# A nanobody against a bacterial ferredoxin subunit

Target sequence: MSTTPTPGASALDKRKLLVCASADLTDRQHRIIPVLFKHEPQSAIVLRHGGQVFAYLNQCVHMVRRLDCMHDAVFDAEHEHLRCSMHGIVYDPTTGESLSVLCSGERLEPLRSMEIDGQVYLVDKRVTSPT

Starting nanobody sequence: QVQLVESGGGLVRTGGSLRLSCAASGSISDDDFMKWYRQAPGLQREWIATIYSEGNTNYASSVEGRFTGSRENEETVYLYLNNLEPEDTAVYYCEVDDEDTNENYWGQGTQVTVSS

Modelled complex:
């Protein structure tokens, strides 16, 4: 019988923002969820690639304006790369790095994620629920 | 600044077992996650497992049931490789993401070679 509290029920639990069940995020697919990032309304792209979960702030590095993922596809047609719909900047889904010459050396802002007990969460200090 | 050192690789026959270890030089936060990857010649680096702060481990489907990750303490994790097959031949790397800086730290890797 355990006589001690379970470690990890502390600050990490307070930061968990549920994204979806693990079964609902299949390989080479994504979800867009609303978040507050540094207290500002934004959205997060959460995806699975090679079995691993990745997450990024939904903000293209090239655009002067905000990326609006509600109106455009995020994965390209082959589900190999992420693509900004405004100017076609292409990103590596596992690193967020731009693969386009125009934005070479730039990358999407990665967000910390966690997959445990059949659930996918955002666990980034900068990210909170919008409500 | 964290430095990671992997060890425990070697040559084994098909069906054999190895224990890899990853040791950090310095303190890793309780909230830091430690990950295992591997890279076979000519292939892209493949994620294998994530060992969370509590020792719970998530695995890639290619190794689930054969590989077991564990966390000994804040500075050391293990990866137990069982029922090894030639396609498991690769350099195995550990990696940690610093929660406060979002910087990634990688070890130099340890070679695992599985002979027929």
């Amino acid at each position: 019988m355990s006589t001690t509290p379970t470690p990890g029920a502390s600050a990490l639990d307070k930061r968990k923002l549920l994204v979806c069940a693990s079964a609902d995020l299949t390989d080479r697919q994504h979800r867009i969820i609303p978040v507050l990032f540094k207290h500002e309304p934004q959205s997060a792209i959460v995806l699975r690639h090679g079995g691993q979960v990745f997450a990024y702030l939904n903000q293209c590095v090239h655009m002067v304006r905000r990326l609006d993922c509600m109106h455009d596809a995020v994965f390209d047609a082959e589900h190999e790369h992420l693509r900004c719909s405004m100017h076609g900047i292409v990103y590596d889904p596992t690193t967020g790095e731009s693969l386009s010459v125009l934005c070479s050396g730039e990358r999407l802002e990665p967000l910390r994620s966690m997959e445990i007990d059949g659930q996918v969460y955002l666990v980034d200090k900068r990210v909170t629920s919008p409500t | 600044q964290v430095q990671l050192v992997e060890s425990g690789g070697g040559l084994v026959r098909t069906g054999g077992s190895l224990r890899l270890s990853c040791a950090a030089s310095g303190s890793i936060s309780d909230d830091d996650f430690m990950k295992w990857y591997r890279q076979a010649p000519g292939l892209q680096r493949e994620w294998i497992a994530t060992i969370y702060s509590e020792g719970n481990t998530n695995y890639a489907s290619s190794v689930e049931g054969r590989f077991t990750g564990s966390r000994e303490n804040e500075e050391t994790v293990y990866l137990y490789l069982n029922n090894l097959e030639p396609e498991d031949t690769a350099v195995y790397y550990c990696e940690v993401d610093d929660e406060d800086t979002n910087e990634n730290y990688w070890g130099q890797g340890t070679q695992v070679t599985v002979s027929s």

## The site

The target was a gammaproteobacterial ferredoxin subunit of a nitrite reductase or ring-hydroxylating dioxygenase. Its site combined strand residues, including Gln52 and Ser113 to Ile116, with loops carrying Arg107, Pro110, Arg112 and Asp124 to Arg126. Both chains were numbered sequentially, without an antibody numbering scheme. All structures and binding changes were computed by a model judging predicted interfaces, and none was measured.

In the starting binder, CDR1 Asp31 paired with target Arg15 and hydrogen-bonded through backbone to Arg112, while binder Phe33 lay against target Leu12, Arg112, Met114 and Val123. Framework Tyr37 and Trp47 met target Gln52. CDR2 Tyr52, Asn56 and Asn58 followed the target strand from Met114 to Ile116. CDR3 Glu99 formed salt bridges with target Arg15 and Arg112, and binder Asp100 with target Lys125.

Every substitution below was made in the binder, and each design was compared with the current lead, initially the starting sequence.

## CDR1, CDR2 and the Met114 strand

F33W+E54D+E99P was predicted to be severely damaging. The model could not place this binder reliably. Tryptophan enlarged the CDR1 ring beside target Met114, proline removed the CDR3 charge that had paired with target Arg15 and Arg112, and CDR2 position 54 had lacked a stable partner. No single cause could be identified.

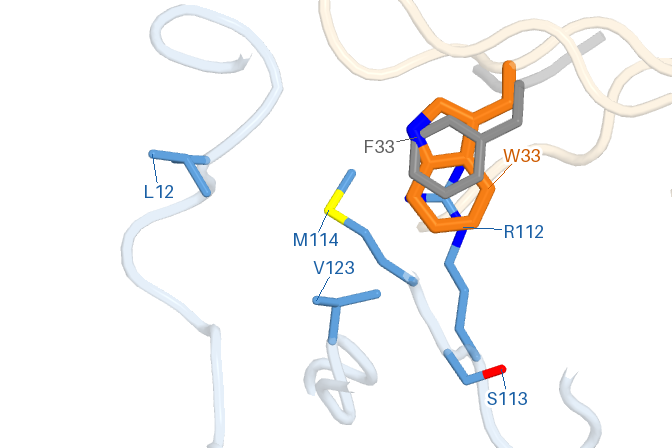
F33W near target Leu12, Arg112, Met114 and Val123, with the old side chain gray, the new one orange and target residues blue. The close-ups each come from a single predicted structure, whose polar contacts are dashed; a bond that most other predictions lack is treated as absent in the text.

With S53D, computed binding went up, and this design became the current lead. In CDR2, both serine and aspartate only grazed target Leu12, so direct contacts did not explain the gain. Extra negative charge may have suited a surface rich in arginine and lysine.

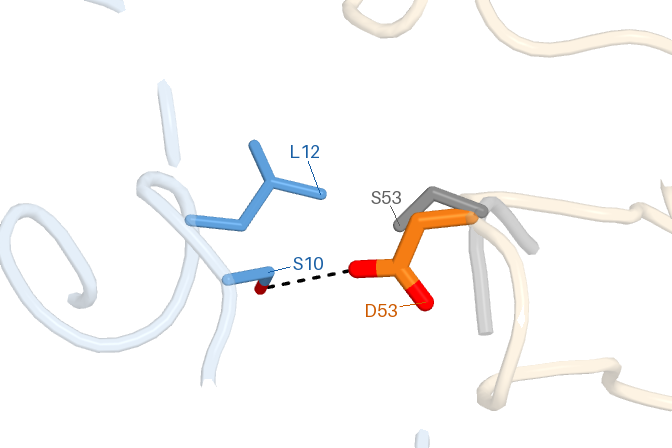
S53D beside target Ser10 and Leu12.

Predicted affinity was much lower for D31Y+K35Q+N56F. The binder adopted a different orientation, in which its Tyr31 merely brushed target Lys125, losing the backbone hydrogen bond to Arg112. Binder Gln35 hydrogen-bonded to target Arg107, where lysine had skimmed Gln52. Binder Phe56 lost the asparagine's contact with target Met114 and Ile116, so a more hydrophobic side chain did not ensure better packing.

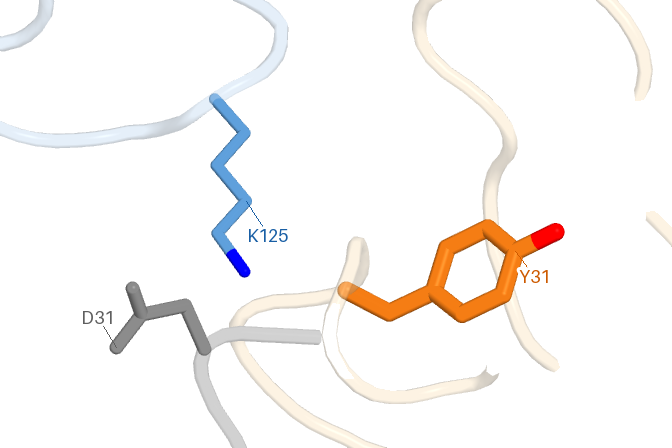
D31Y near target Lys125, with the old binder laid onto the new pose.

F33Y+Y52F+D53S was predicted to impair binding greatly. No dependable complex emerged. The substitutions added a hydroxyl beside target Leu12 and Val123, reversed the earlier gain at binder position 53, and removed the hydroxyl of binder Tyr52, a residue that had hydrogen-bonded to the backbone of target Glu115. Each was a plausible cost.

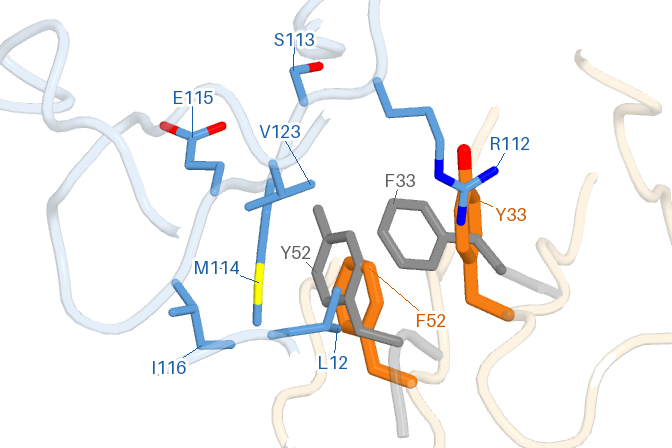
F33Y and Y52F laid onto the earlier design's pose, near target Leu12, Arg112, Met114, Glu115, Ile116 and Val123.

## CDR3, CDR2 and the basic loops

N104F sent computed binding sharply down. Neither side chain at this CDR3 position held a lasting target contact, yet the binder moved. Its Asp97 took over the salt bridge to target Arg112 from its Glu99, and its Phe33 left target Leu12. The effect appeared indirect, perhaps through the shape of the loop.

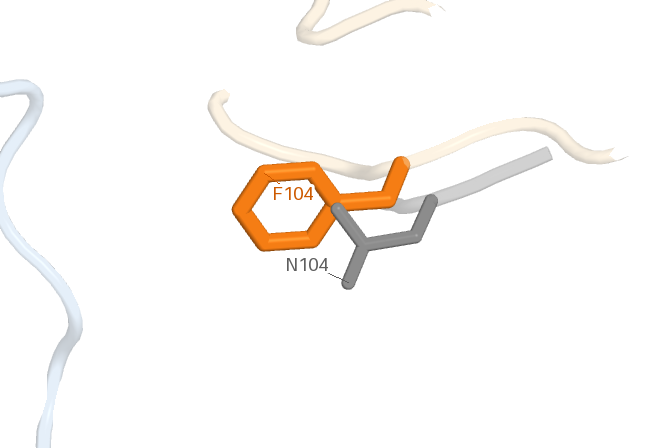
N104F, with no target residue close enough to be drawn.

For Y52F+D53Q+D100Q, predicted affinity was far lower. The binding geometry was left unresolved. Binder Tyr52 again lost its hydroxyl, and acidic side chains were neutralized, including binder Asp100, the partner of target Lys125. Because Y52F again came with a change at position 53, the hydroxyl's own value remained uncertain.

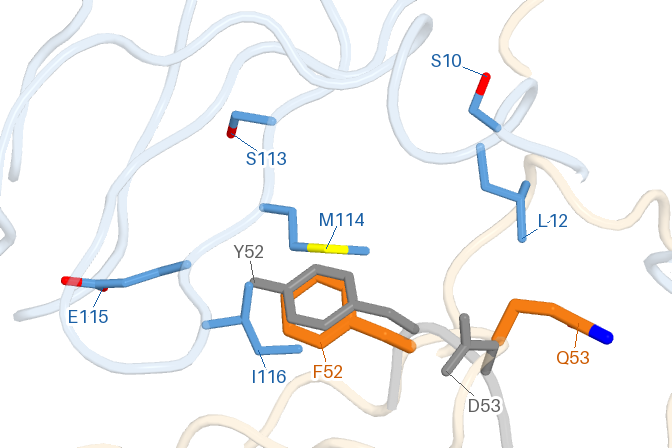
Y52F and D53Q near target Ser10, Leu12, Met114, Glu115 and Ile116.

Y52G+D53E+D97L was predicted to be highly damaging. Glycine kept only a trace of contact with target Met114, giving up the tyrosine's packing and its hydrogen bond to Glu115. In the displaced complex, binder Glu53 paired with target Arg15 while binder Glu99 lost that partner. Binder Leu97 rested against target Pro110 and made a backbone hydrogen bond with Arg112. These new contacts apparently could not offset the losses.

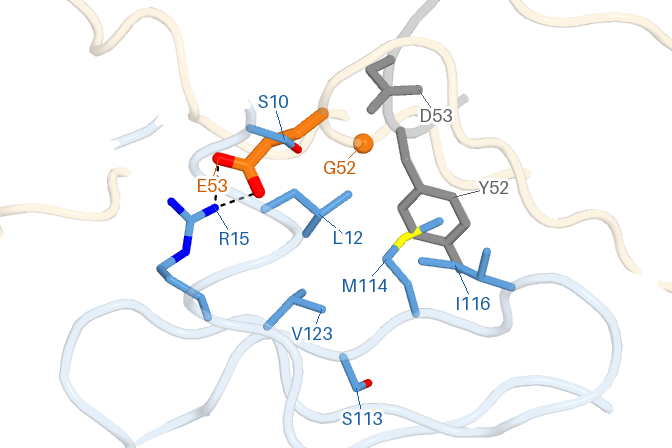
Y52G and D53E near target Leu12, Arg15, Met114 and Ile116.

D32N+D97F+N102Y was predicted to improve binding, and it became the current lead. CDR1 position 32 stayed at the fringe of target Arg112. In CDR3, Phe97 settled against target Pro110, where aspartate had only grazed Arg112. Binder Tyr102 kept the backbone hydrogen bond to target Arg107 and traded packing on Pro110 for Arg126. The binder also shifted, letting its Asp31 pair with target Arg15 and Arg112. Aromatic rings pack well against proline and arginine, a likely benefit here, although no substitution was isolated.

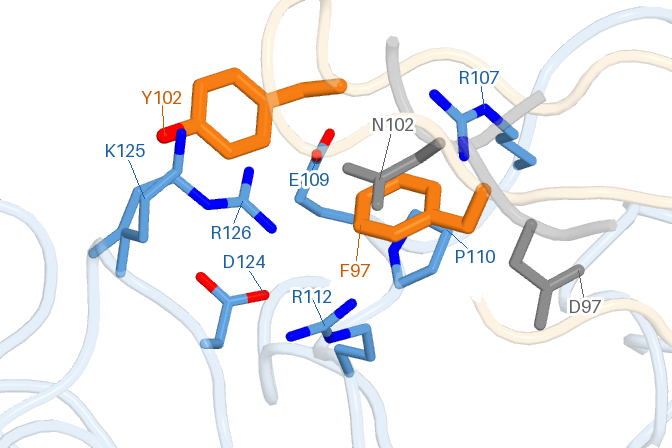
N102Y and D97F among target Arg107, Pro110, Arg112, Asp124 and Arg126.

Computed binding went down with F97L. Leucine still reached target Pro110, but binder Glu99 lost its salt bridge to target Arg15 and its hydrogen bond to the Lys125 backbone, while also escaping a repulsive approach to Asp124. This single substitution suggested that the flat ring filled the space, or positioned CDR3, better than a branched chain.

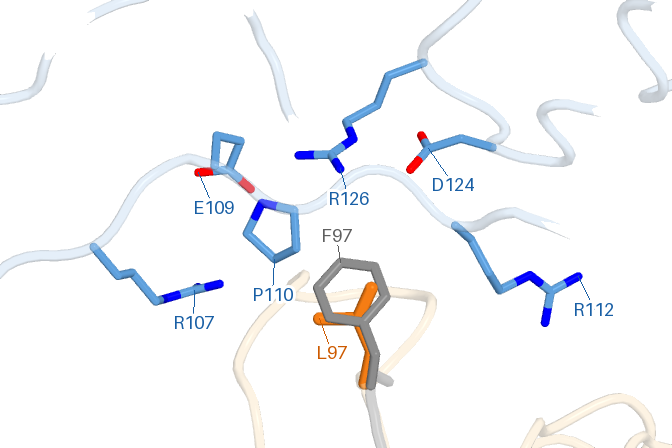
F97L near target Arg107, Pro110, Arg112 and Arg126.

Y52A+Y102R+E103G was predicted to impair binding severely. The model found no convincing placement. Alanine removed the ring that had covered target Met114, arginine introduced positive charge near target Arg107 and Arg126, and glycine deleted the salt bridge from binder Glu103 to target Arg107. Lost packing and electrostatic repulsion could both have contributed.

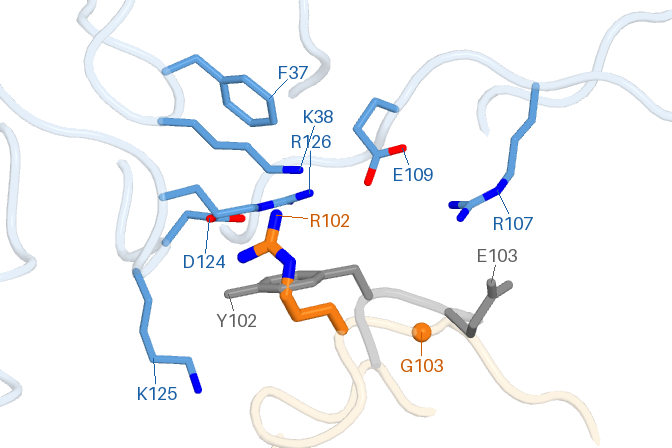
Y102R and E103G laid onto the earlier design's pose, near target Arg107, Glu109, Asp124 and Arg126.

E99F was predicted to be tolerated, with essentially no change, and the current lead stayed. Phenylalanine kept the packing against target Arg112 but surrendered glutamate's salt bridges and Lys125 contacts, along with its repulsion from Asp124. As the binder resettled, its Asp53 paired with target Arg112, and its Lys35 and Asn58 hydrogen-bonded to target Gln52 and Glu115, respectively. Binder Asp31 and Asp100 lost salt bridges to target Arg15 and Lys125. Gains and losses seemed to cancel.

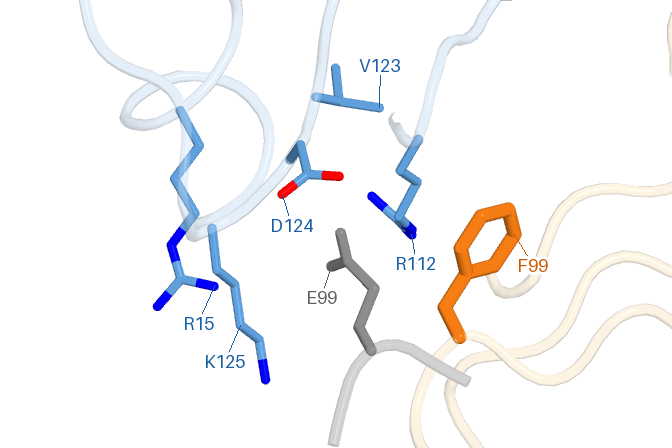
E99F among target Arg15, Arg112, Asp124 and Lys125.

## Around Arg112 and Lys125

Predicted affinity fell steeply with D31Q+T50Y+E103Y. No trustworthy arrangement of the chains was obtained. The design removed the acids that had paired with target Arg15, Arg112 and Arg107. It also put a bulky ring in place of binder Thr50, a small CDR2 residue that had hydrogen-bonded to target Gln52.

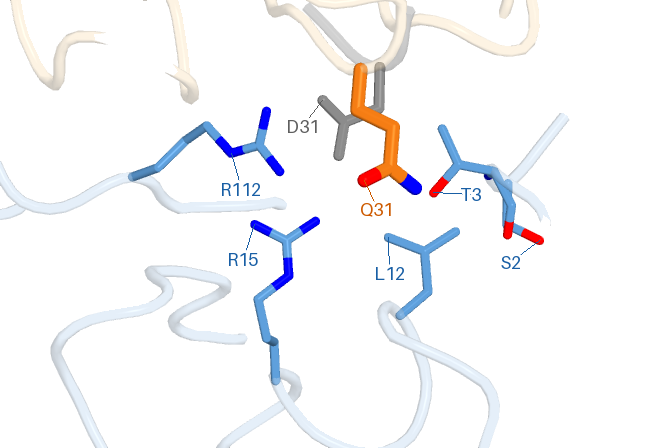
D31Q laid onto the earlier design's pose, near target Leu12, Arg15 and Arg112.

D31P was predicted to be very damaging. The model could not settle on a binding mode. Binder Asp31 had paired with target Arg15 and Arg112 and made a backbone hydrogen bond with the latter. Proline lacks both the charge and a backbone NH, and it constrains the loop. The tyrosine and glutamine variants had also lacked the charge, consistent with a preference for an acid here.

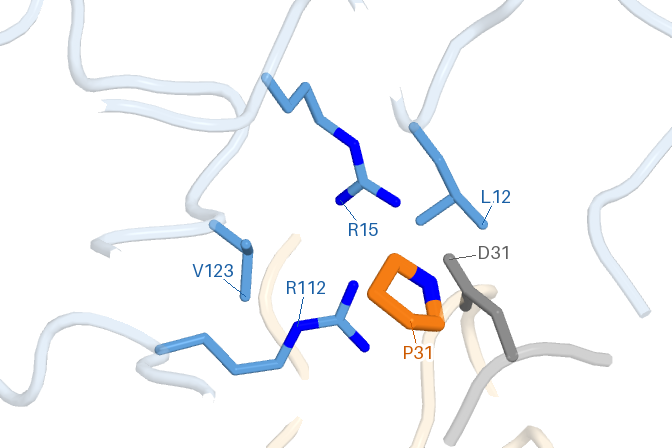
D31P laid onto the earlier design's pose, near target Leu12, Arg15, Arg112 and Val123.

Computed binding dropped far with F33L+T50S+F97H. Binder Leu33 lost the phenylalanine's contacts with target Arg112, Met114 and Val123. Binder Ser50 no longer hydrogen-bonded to target Gln52, and binder His97 only skimmed target Pro110 and nearby arginines. The salt bridge from binder Asp31 to target Arg112 also disappeared. These smaller side chains seemed to loosen the whole interface.

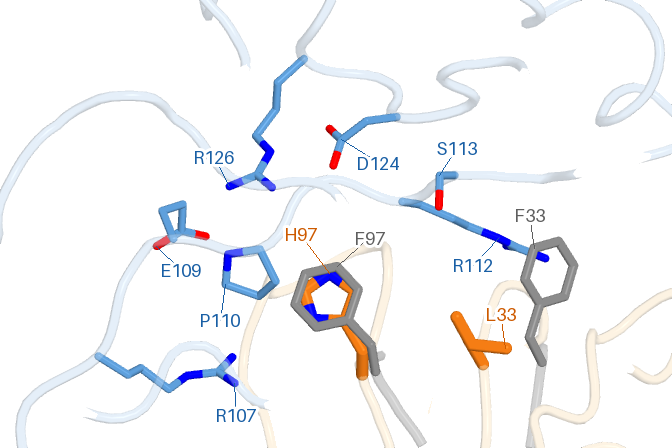
F97H and F33L near target Arg107, Pro110, Arg112 and Arg126.

N32W gave a much lower predicted affinity. Like asparagine, tryptophan made only marginal contact with target Arg112. However, binder Asp31 lost its salt bridge to that arginine, and binder Glu103 its bridge to target Arg107. The large ring may have disturbed CDR1 and the seating of the other loops.

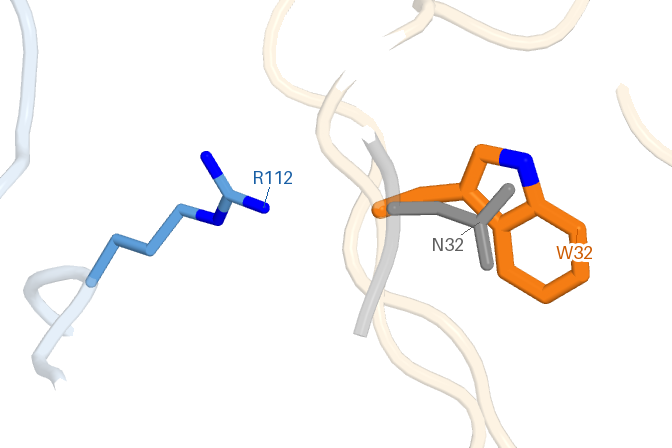
N32W beside target Arg112.

F33D+N56E+E99F was predicted to be advantageous and became the current lead. Binder Asp33 exchanged the ring's packing for a salt bridge to target Arg112, binder Phe99 lay against that arginine, and binder Glu56 lightly touched target Met114 and Ile116. As with E99F alone, the binder shifted, its Asp53 joined target Arg112, and its Lys35 and Asn58 gained hydrogen bonds. Salt bridges to target Arg15 and Arg107 were lost. Since E99F alone had been neutral, the gain probably required one or both new acids, with Asp33 the better connected.

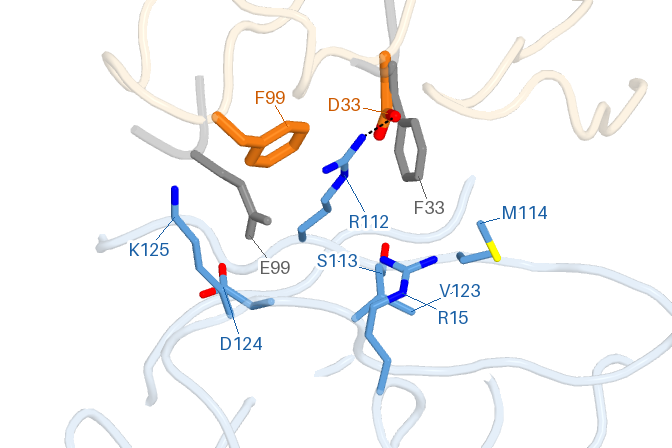
E99F and F33D near target Arg15, Arg112, Met114, Val123 and Lys125.

E54H+D100E+N104F was predicted to impair binding heavily. Binder Glu100 preserved the salt bridge to target Lys125, while previously unengaged positions reached the target: His54 grazed Met114 and Phe104 met Arg107. The binder moved, however, and its framework Tyr37 left target Gln52 for Thr94 and Thr95. Binder Lys35 lost its hydrogen bond to target Gln52, and binder Trp47 left target Gly51. N104F had been unfavorable alone and was a reasonable suspect.

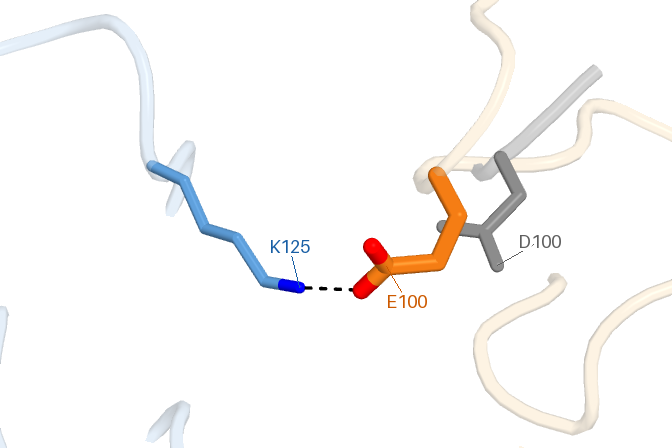
D100E beside target Lys125.

## What the target wants

The best design overall carried D32N+F33D+S53D+N56E+D97F+E99F+N102Y. Its predicted binding was far better than that of the start, and its interface was modelled with confidence.

Final nanobody sequence: QVQLVESGGGLVRTGGSLRLSCAASGSISDDNDMKWYRQAPGLQREWIATIYDEGETNYASSVEGRFTGSRENEETVYLYLNNLEPEDTAVYYCEVFDFDTYENYWGQGTQVTVSS

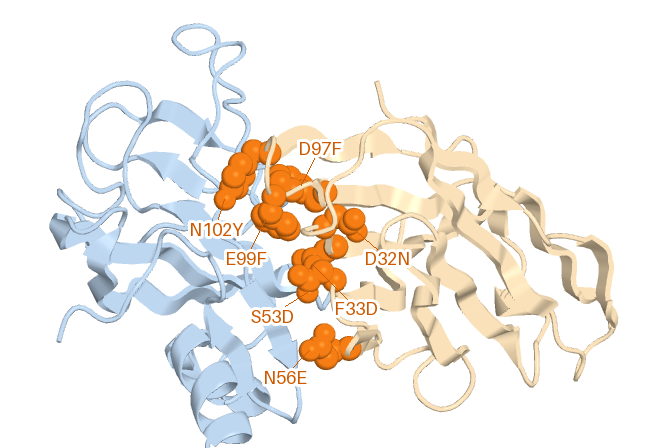
The whole final complex, with the target pale blue, the binder pale orange and side chains that differ from the start as orange spheres.

The predictions favored a binder that surrounded target Arg112 with aspartates at positions 31, 33 and 53, and that paired an acid at position 100 with target Lys125. Phenylalanine at position 99 suited this arrangement, although it brought no gain alone.

They also favored aromatic residues beside the charged patch. Binder Phe97 covered target Pro110, where leucine did less well. Binder Tyr102 lay against target Pro110 and Arg126 and hydrogen-bonded to Arg107, Asp124 and Arg126. Binder Tyr52 covered target Met114 and bonded to the Glu115 backbone, and every design that replaced it fared badly, though always alongside other substitutions. Binder Asn58 supplied a polar partner for target Glu115, while binder Lys35, Tyr37 and Trp47 held the edge at target Gln52.

The predictions disfavored proline at binder position 31, tryptophan at 32 and phenylalanine at 104, and combinations that neutralized Asp31 or Asp53 also did poorly. Overall, they favored acids aimed at the target's basic residues and rings with a surface to rest on, without extra bulk at the margins.